The starting design is a 63-residue minibinder whose two helices and N-terminal loop lie against an acetyltransferase from Paenibacillus. None of these binders has been made or assayed, so all structures and outcomes are predictions.

Target: MMYTFKPMTKHMAEMIMTWEYPEPYDFYNFDSSDESIEELMNGEYYGAFNHQNQLAGFFCCGNSARLPGGYDAGIYVEENRLDIGLGMKPSLTGNGQGSLFVADGLQFMKERYKQDQFRLAVATFNTRAINVYKKNGFVERDTLLSKVHGTDVQFLCMET

Starting binder: PPYQMTLEEIIDFFRSESISIIKKYEDKVKAGDPEAEEKFRREMEEAFEFFMRRLTAKLRSLQ

Predicted complex (target, then binder):
């Protein structure tokens, strides 16, 4: 595997809190608050390291990966899939590594949680990520709306 | 990936989701359907867990 996944530590969280995603993805930014530390250290986050031992991204799962609009849309009623979320370090996106990053993260989650069925929600404007997920066996399901800082954003539910 | 909700969004989520779950099951619960009562309890507990985790984290960041 190209990436090694480790439980989130405070040091990893502090690095992730400095990452700045470009618009329109900046709503994914963590800030330097106690809220951000509380979330990243909640036991559902994993840091991903590349072969240069650099923190290249993260995965999360379960409650941490869910959206409020997903409850309204009823996608969480079935408990037979693990909800996942993820992000690559902004400076490492766009280098053709996204598909491998996702593949390695899914393999890690399969081994860690004994689950080979996954669900995620991705903003419909993020066509690059959608294509990466399709290459990793995700298929499109329903779209849903979830309010992000007062604005409705359309998300696509994808499942393996 | 996840994003951080505002305090208003956290509160609005639980209010609207609670109302939605109540409406979904109220007729069957009134009729004494034990499967509906169990589903109602599970969905309310999941919504409450989602709400409380985010509310608690938000309160720790308030001044």
């Amino acid at each position: 595997m190209m990436y090694t996944f480790k439980p989130m530590t405070k040091h990893m969280a502090e690095m992730i809190m400095t990452w700045e995603y470009p618009e329109p993805y900046d709503f994914y930014n963590f800030d330097s608050s106690d809220e951000s530390i509380e979330e990243l250290m909640n036991g559902e986050y994993y840091g991903a390291f590349n072969h240069q031992n650099q923190l290249a991204g993260f995965f999360c799962c379960g409650n941490s990966a869910r959206l409020p609009g997903g409850y309204d849309a009823g996608i969480y009623v079935e408990e037979n899939r693990l909800d996942i979320g993820l992000g690559m370090k902004p400076s490492l996106t766009g280098n053709g590594q996204g598909s491998l990053f996702v593949a390695d993260g899914l393999q890690f989650m399969k081994e860690r949680y004994k689950q080979d069925q996954f669900r995620l929600a991705v903003a419909t404007f993020n066509t690059r990520a959608i294509n990466v997920y399709k290459k990793n066996g995700f298929v499109e399901r329903d779209t849903l709306l979830s309010k992000v800082h007062g604005t409705d954003v359309q998300f696509l539910c994808m499942e393996t | 990936p996840p994003y951080q909700m505002t305090l208003e969004e956290i509160i609005d989520f639980f209010r609207s989701e609670s109302i939605s779950i109540i409406k979904k099951y109220e007729d069957k619960v009134k009729a004494g359907d034990p499967e509906a009562e169990e589903k109602f309890r599970r969905e309310m507990e999941e919504a409450f867990e989602f709400f409380m985790r985010r509310l608690t984290a938000k309160l720790r960041s308030l001044q």

The binder's loop sets Tyr3 among target Phe27, Leu67 and Val148. Its first helix reaches the target's His149 loop and Tyr71, while its second faces Asn63 and the acidic Glu35, Glu38 and Glu44. Each step edits the reference, the best design so far.

## Step 1: positions 3 and 54

With p.Tyr3Lys + p.Arg54Asn, the design ranks far worse. No reliable binding mode emerges. The edits remove both the loop's aromatic ring and the second-helix arginine that hydrogen-bonds to target Asn63, so either may be responsible.

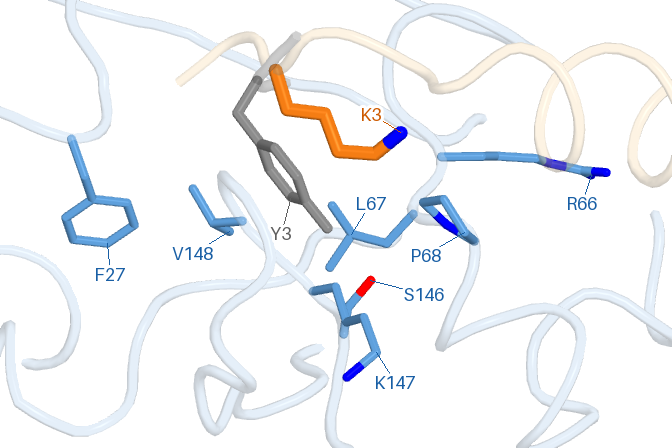
Close-up of p.Tyr3Lys near target Phe27, Leu67 and Val148, with the old side chain gray, the new orange and target residues blue. In every panel, a dashed line is a polar contact in that particular model; the text counts only contacts that most of the models share.

## Step 2: positions 43 and 53

The pair p.Glu43Asp + p.Arg53Ala gives a much poorer predicted binder. Its placement is uncertain. In the reference, binder Glu43 only grazes target Val77, whereas Arg53 forms a salt bridge with target Glu44 that alanine cannot make. Their effects are not separated here.

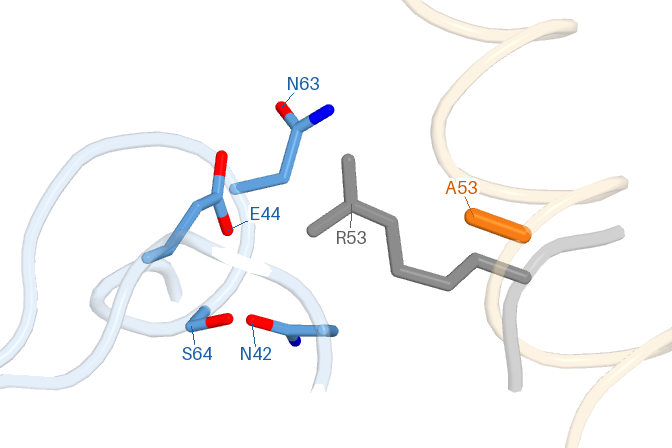
The p.Arg53Ala site beside target Glu44 and Asn63.

## Step 3: positions 53 and 54

The variant p.Arg53Leu + p.Arg54Gln ranks much worse. It cannot be positioned reliably. Both second-helix arginines adjoin target Asn63, and neutral replacements plausibly weaken attraction to the acidic surface nearby.

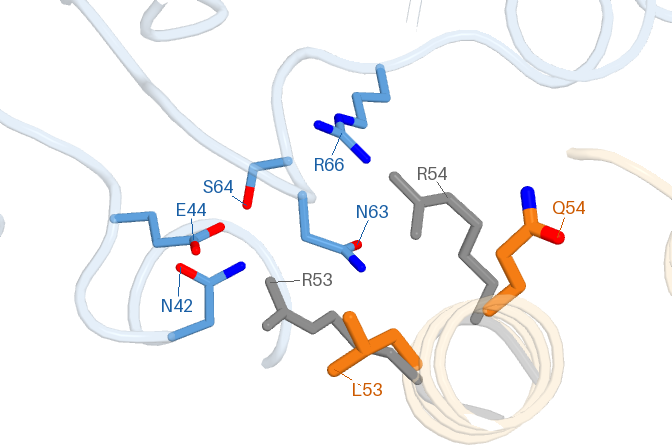
Edits p.Arg53Leu + p.Arg54Gln, overlaid on the reference pose near target Glu44 and Asn63.

## Step 4: positions 43 and 53

Combining p.Glu43Ala + p.Arg53Pro yields a far poorer predicted binder. The docking is again unresolved. Proline cannot pair with target Glu44 and, lacking a backbone amide hydrogen, may distort the second helix, though it is not tested alone.

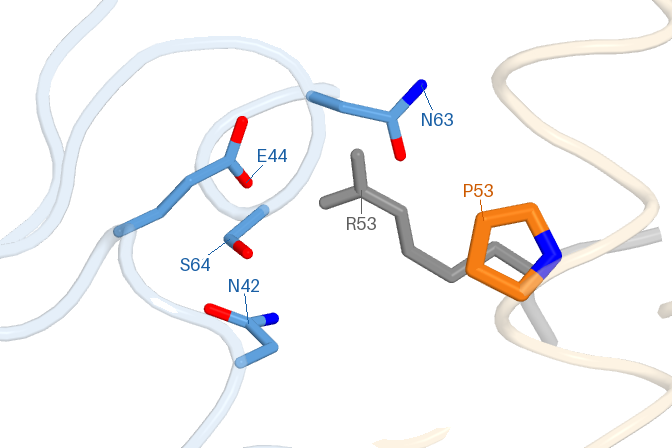
The p.Arg53Pro site with target Glu44 and Asn63.

## Step 5: positions 3 and 46

With p.Tyr3Lys + p.Glu46Asp, the binder ranks worse. Asp46 preserves the second helix's bonds to target Arg66 and Tyr71. Lys3, however, retains only target Phe27, losing tyrosine's packing and hydrogen bonds elsewhere, and neighboring binder residues lose contacts with target His149. This suggests that the ring helps seat the loop.

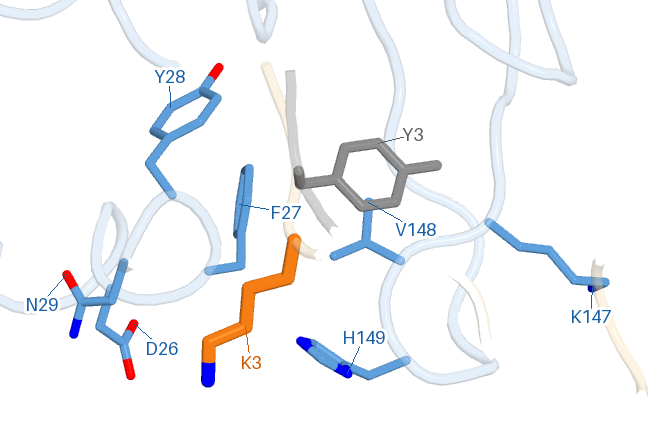
Edit p.Tyr3Lys near target Phe27, Val148 and His149.

## Step 6: position 58

The single edit p.Lys58Met makes a much poorer predicted binder. No dependable pose remains. Binder Lys58, late in the second helix, lies against target Glu35 and forms a salt bridge with it. Methionine offers similar length without charge, so the ion pair probably matters.

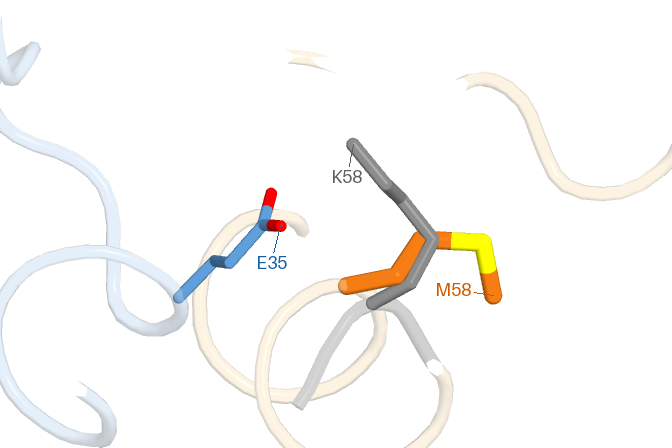
Edit p.Lys58Met, overlaid on the reference pose beside target Glu35.

## Step 7: positions 1 and 9

The design carrying p.Pro1Met + p.Glu9Asp ranks far worse. At the binder's tip, methionine keeps target Tyr28 and exchanges Leu86 for Tyr21. In the first helix, Asp9 loses glutamate's hydrogen bonds to the backbone of target His149 and Gly150, perhaps because it is one methylene shorter.

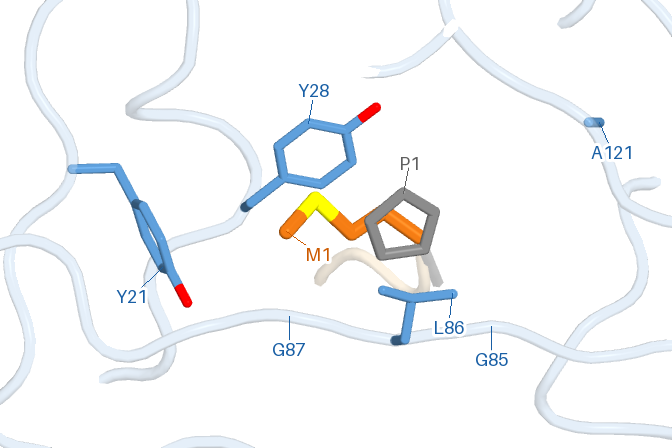
Edit p.Pro1Met among target Tyr21, Tyr28 and Leu86.

## Step 8: positions 4 and 24

Together, p.Gln4Thr + p.Lys24Trp give a far poorer predicted binder. Its orientation is undetermined. Threonine may lack the reach of binder Gln4 toward target Glu35 and Ser36, while tryptophan replaces a first-helix charge that merely brushes target Val77.

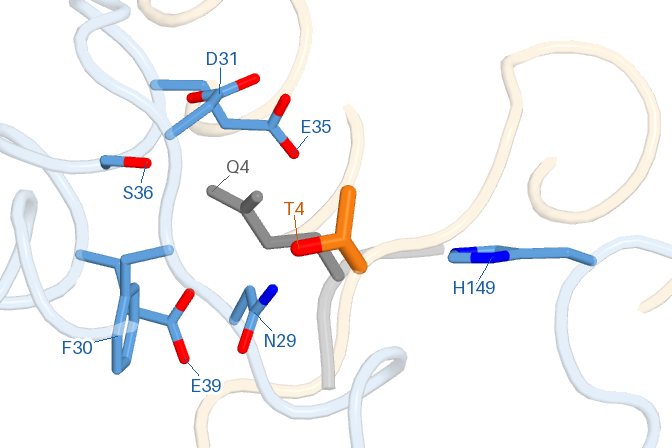
Edit p.Gln4Thr, overlaid on the reference pose near target Glu35, Ser36 and His149.

## Step 9: positions 1 and 3

The variant p.Pro1Phe + p.Tyr3Leu ranks worse. Both new side chains spread their nonpolar contacts, Phe1 reaching target Phe58 and Leu3 reaching Phe155. Yet tyrosine's hydrogen bonds to target Ser146 and Lys147 disappear, and binder Gln4 and Thr6 release target His149. Broader packing apparently does not compensate.

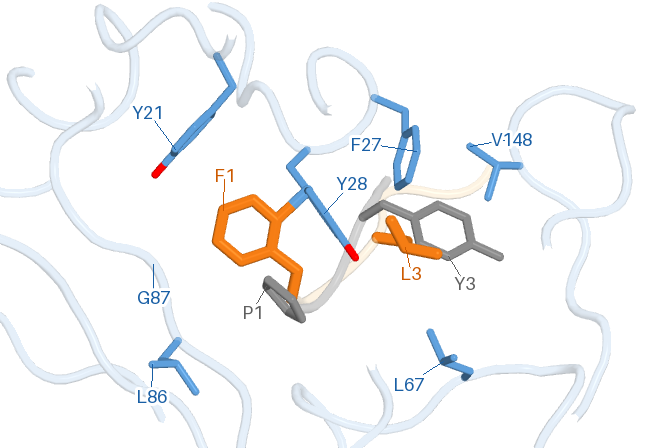
Edits p.Pro1Phe + p.Tyr3Leu among target Phe27, Tyr28, Leu86 and Val148.

## Step 10: position 9

On its own, p.Glu9Gln produces a much poorer predicted binder. The complex has no convincing arrangement. Glutamine matches glutamate's length, so reach alone seems insufficient: a charged carboxylate is probably the better hydrogen-bond acceptor for the backbone of target His149 and Gly150.

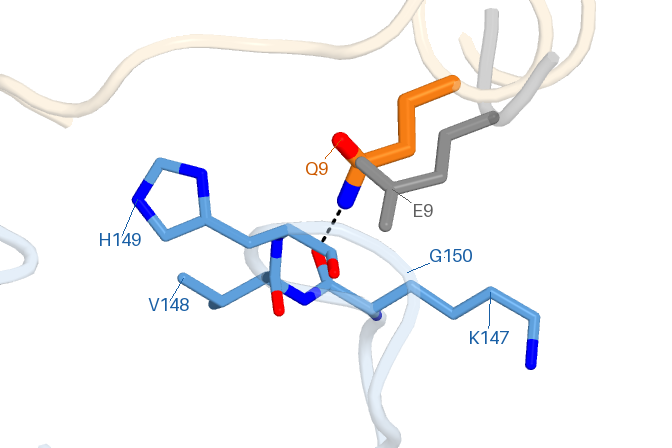
Edit p.Glu9Gln beside target His149 and Gly150.

## Step 11: position 24

With p.Lys24Tyr, the design ranks far worse. It finds no trustworthy placement. The slight contact of binder Lys24 with target Val77 does not explain this, although losing positive charge near an acidic surface could contribute.

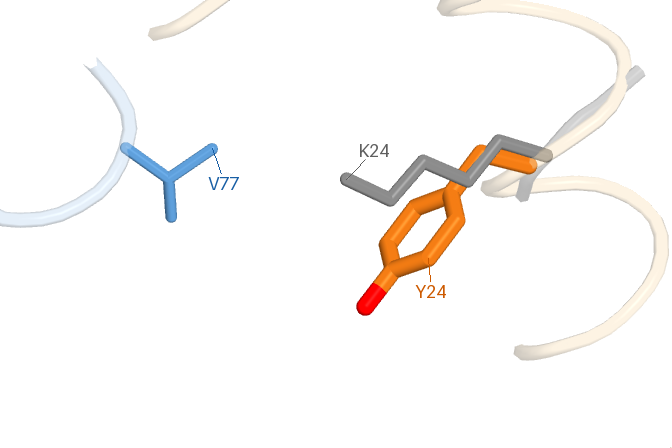
Edit p.Lys24Tyr, overlaid on the reference pose near target Val77.

## Step 12: position 43

The charge reversal p.Glu43Lys gives a far better predicted binder. Where glutamate only skimmed target Val77, this second-helix lysine forms a salt bridge with target Glu79, plausibly replacing repulsion with attraction. Binder Gln4 also gains a hydrogen bond to target Asp31, while Tyr3 loses its bond to Ser146. This variant becomes the reference.

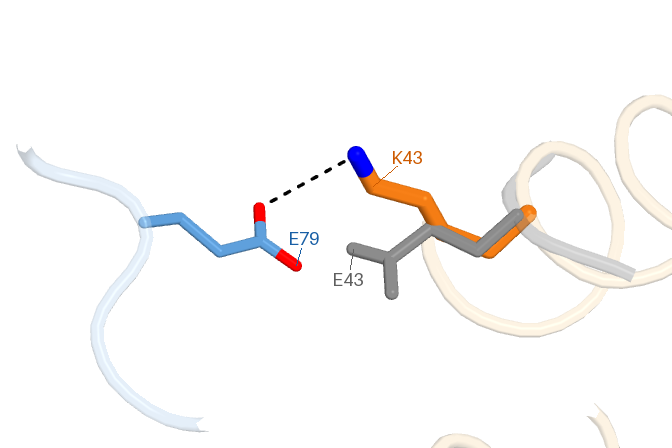
Edit p.Glu43Lys beside target Glu79, with the old binder overlaid on the new pose.

## Step 13: position 54

Made alone, p.Arg54Ala ranks much worse. The binder's position becomes doubtful. In the current reference, Arg54 pairs with target Glu39 and hydrogen-bonds to Asn63, and alanine's methyl group can do neither.

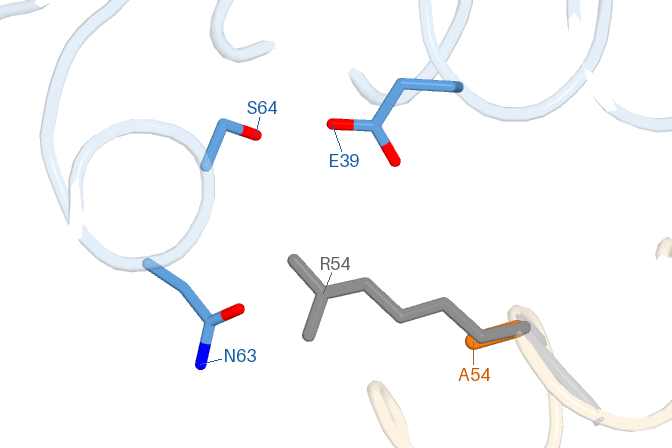
Edit p.Arg54Ala, overlaid on the reference pose near target Glu39 and Asn63.

## Step 14: position 24

Introducing p.Lys24Glu makes a far poorer predicted binder. In this reference, binder Lys24 also forms a salt bridge with target Glu79. Glutamate holds no lasting contact, the binder shifts, and contacts with target His149 are lost. As with tyrosine here, the missing positive charge is a likely cause.

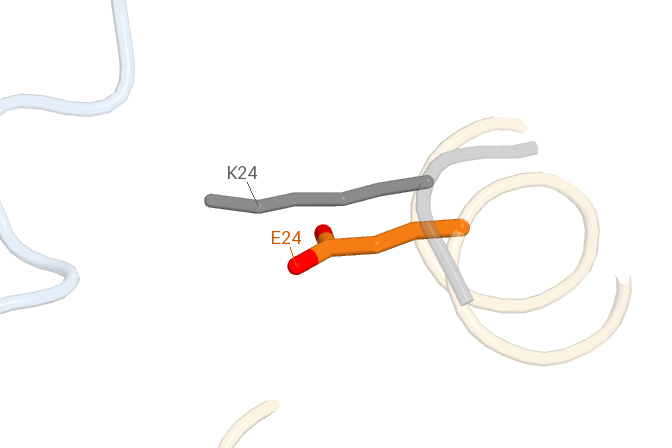
Edit p.Lys24Glu, with the old binder overlaid on the new pose and no target residue close enough to draw.

## Step 15: position 9

The variant p.Glu9Ser ranks far worse. Serine gives up the backbone bonds to target His149 and Gly150 and only grazes Pro68 and Lys147. Taken with aspartate and glutamine, this suggests that the position needs both length and negative charge.

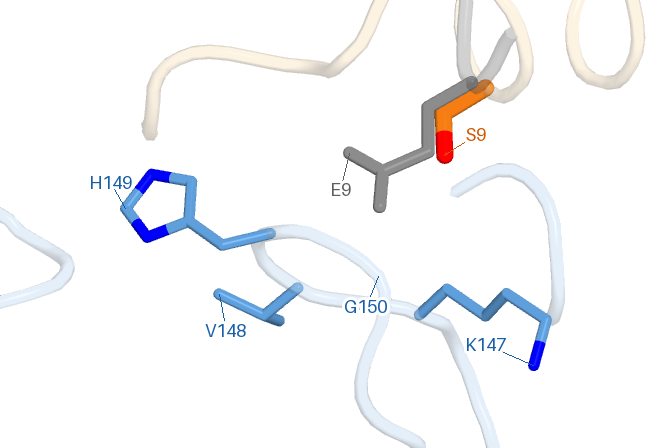
Edit p.Glu9Ser near target Lys147, His149 and Gly150.

## Step 16: positions 16 and 48

The pair p.Ser16Ala + p.Phe48Tyr gives a better predicted binder. In the first helix, position 16 trades a hydrogen bond to target Asp72 for nonpolar contact with Tyr71, and binder Arg15 now pairs with Asp72. Position 48, in the second helix, makes no persistent target contact before or after. Neither edit can take sole credit. Although binder Lys43 loses its salt bridge, both edits join the reference.

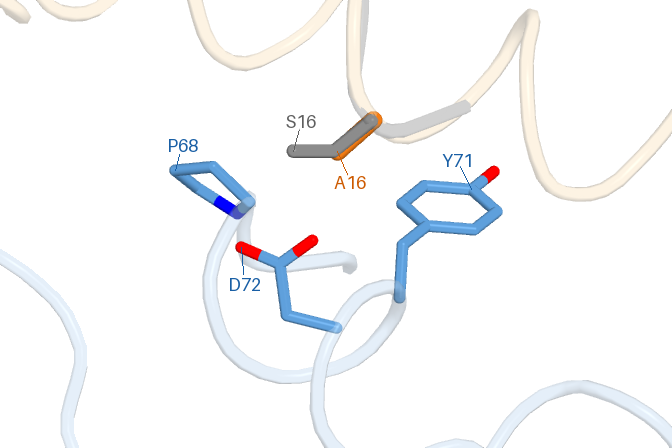
Edit p.Ser16Ala beside target Tyr71 and Asp72.

## Step 17: position 53

With p.Arg53Phe, the design ranks about the same. Binder Arg53 now rests against target Asn42 without its earlier salt bridge, and phenylalanine keeps that contact while adding Glu38. Charge here seems dispensable in this reference, which is retained.

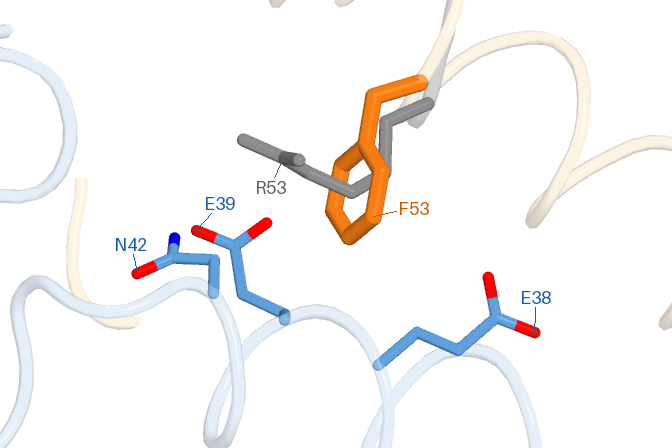
Edit p.Arg53Phe near target Glu38 and Asn42.

## Step 18: positions 17 and 50

The combination p.Glu17Phe + p.Phe50Val leaves predicted binding essentially unchanged. Binder Phe17 stays against target Tyr71 but cannot hydrogen-bond to it or to Asn63. The smaller Val50 keeps target Asn63 and loses Glu44. The edits may be individually mild or may offset each other, and neither is carried forward.

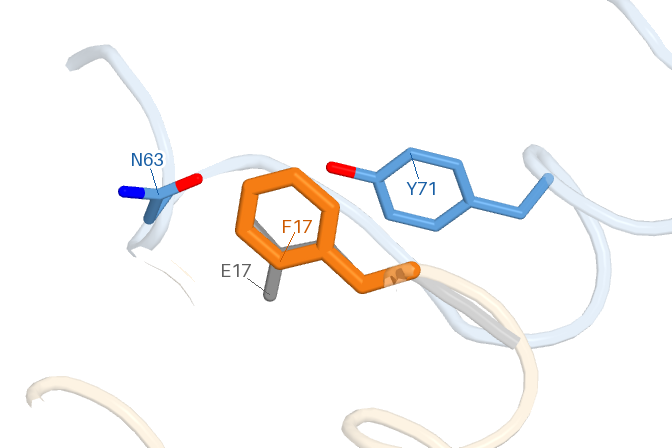
Edit p.Glu17Phe beside target Asn63 and Tyr71.

## Step 19: position 54

The edit p.Arg54Ile yields a much poorer predicted binder. Isoleucine loses the bonds to target Glu39 and Asn63 and makes no stable contact in return. Like alanine, it suggests that nonpolar side chains cannot replace arginine's long, charged reach.

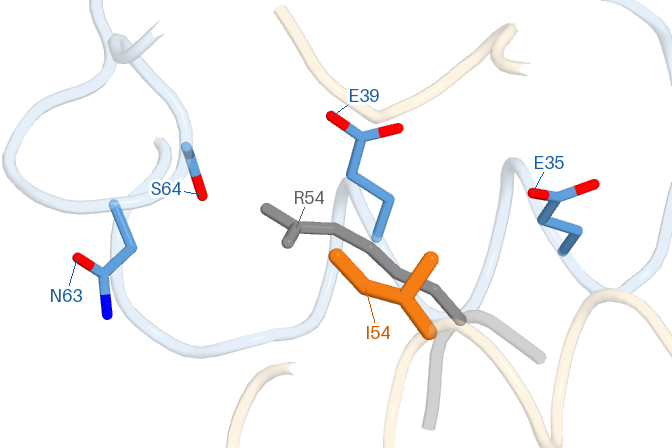
Edit p.Arg54Ile near target Glu39 and Asn63.

## The resulting design

The best design comes from step 16 and carries p.Ser16Ala + p.Glu43Lys + p.Phe48Tyr. It ranks far better than the start, with a confidently modelled interface.

Final binder: PPYQMTLEEIIDFFRAESISIIKKYEDKVKAGDPEAEEKFRRKMEEAYEFFMRRLTAKLRSLQ

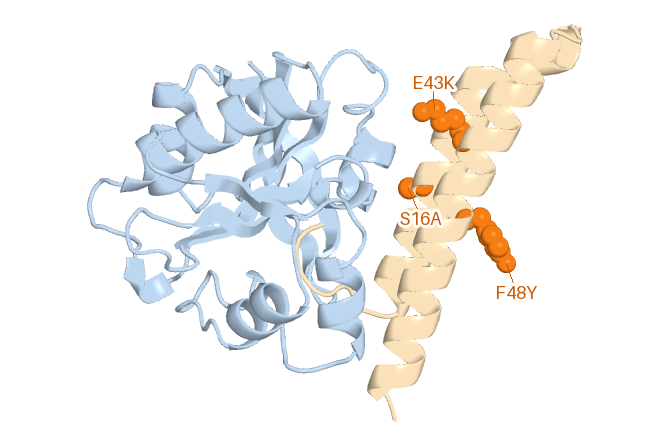
The final complex, with the target pale blue, the binder pale orange and the side chains that differ from the start as orange spheres.

The predictions favor a binder with positive side chains facing this target's acidic patches: Lys24 at target Glu79, Arg54 at Glu39 and Lys58 at Glu35. Lysine is also preferred to glutamate at binder position 43, although its salt bridge does not persist. Binder Glu9 supplies a full-length carboxylate for the backbone of target His149 and Gly150.

Nonpolar contact comes from binder Tyr3 against target Phe27, Tyr28, Leu67 and Val148, and from binder Phe13 and Ala16 against target Tyr71. The preference for tyrosine at 3 and alanine at 16 rests on paired edits, and Phe13 is never varied. Position 53 tolerates phenylalanine, and positions 17 and 50 tolerate a joint change. The models argue against shortening or neutralizing Glu9, removing the positive charge at 24, 54 or 58, and adding hydrophobic contact at the expense of the bonds to the target's His149 loop.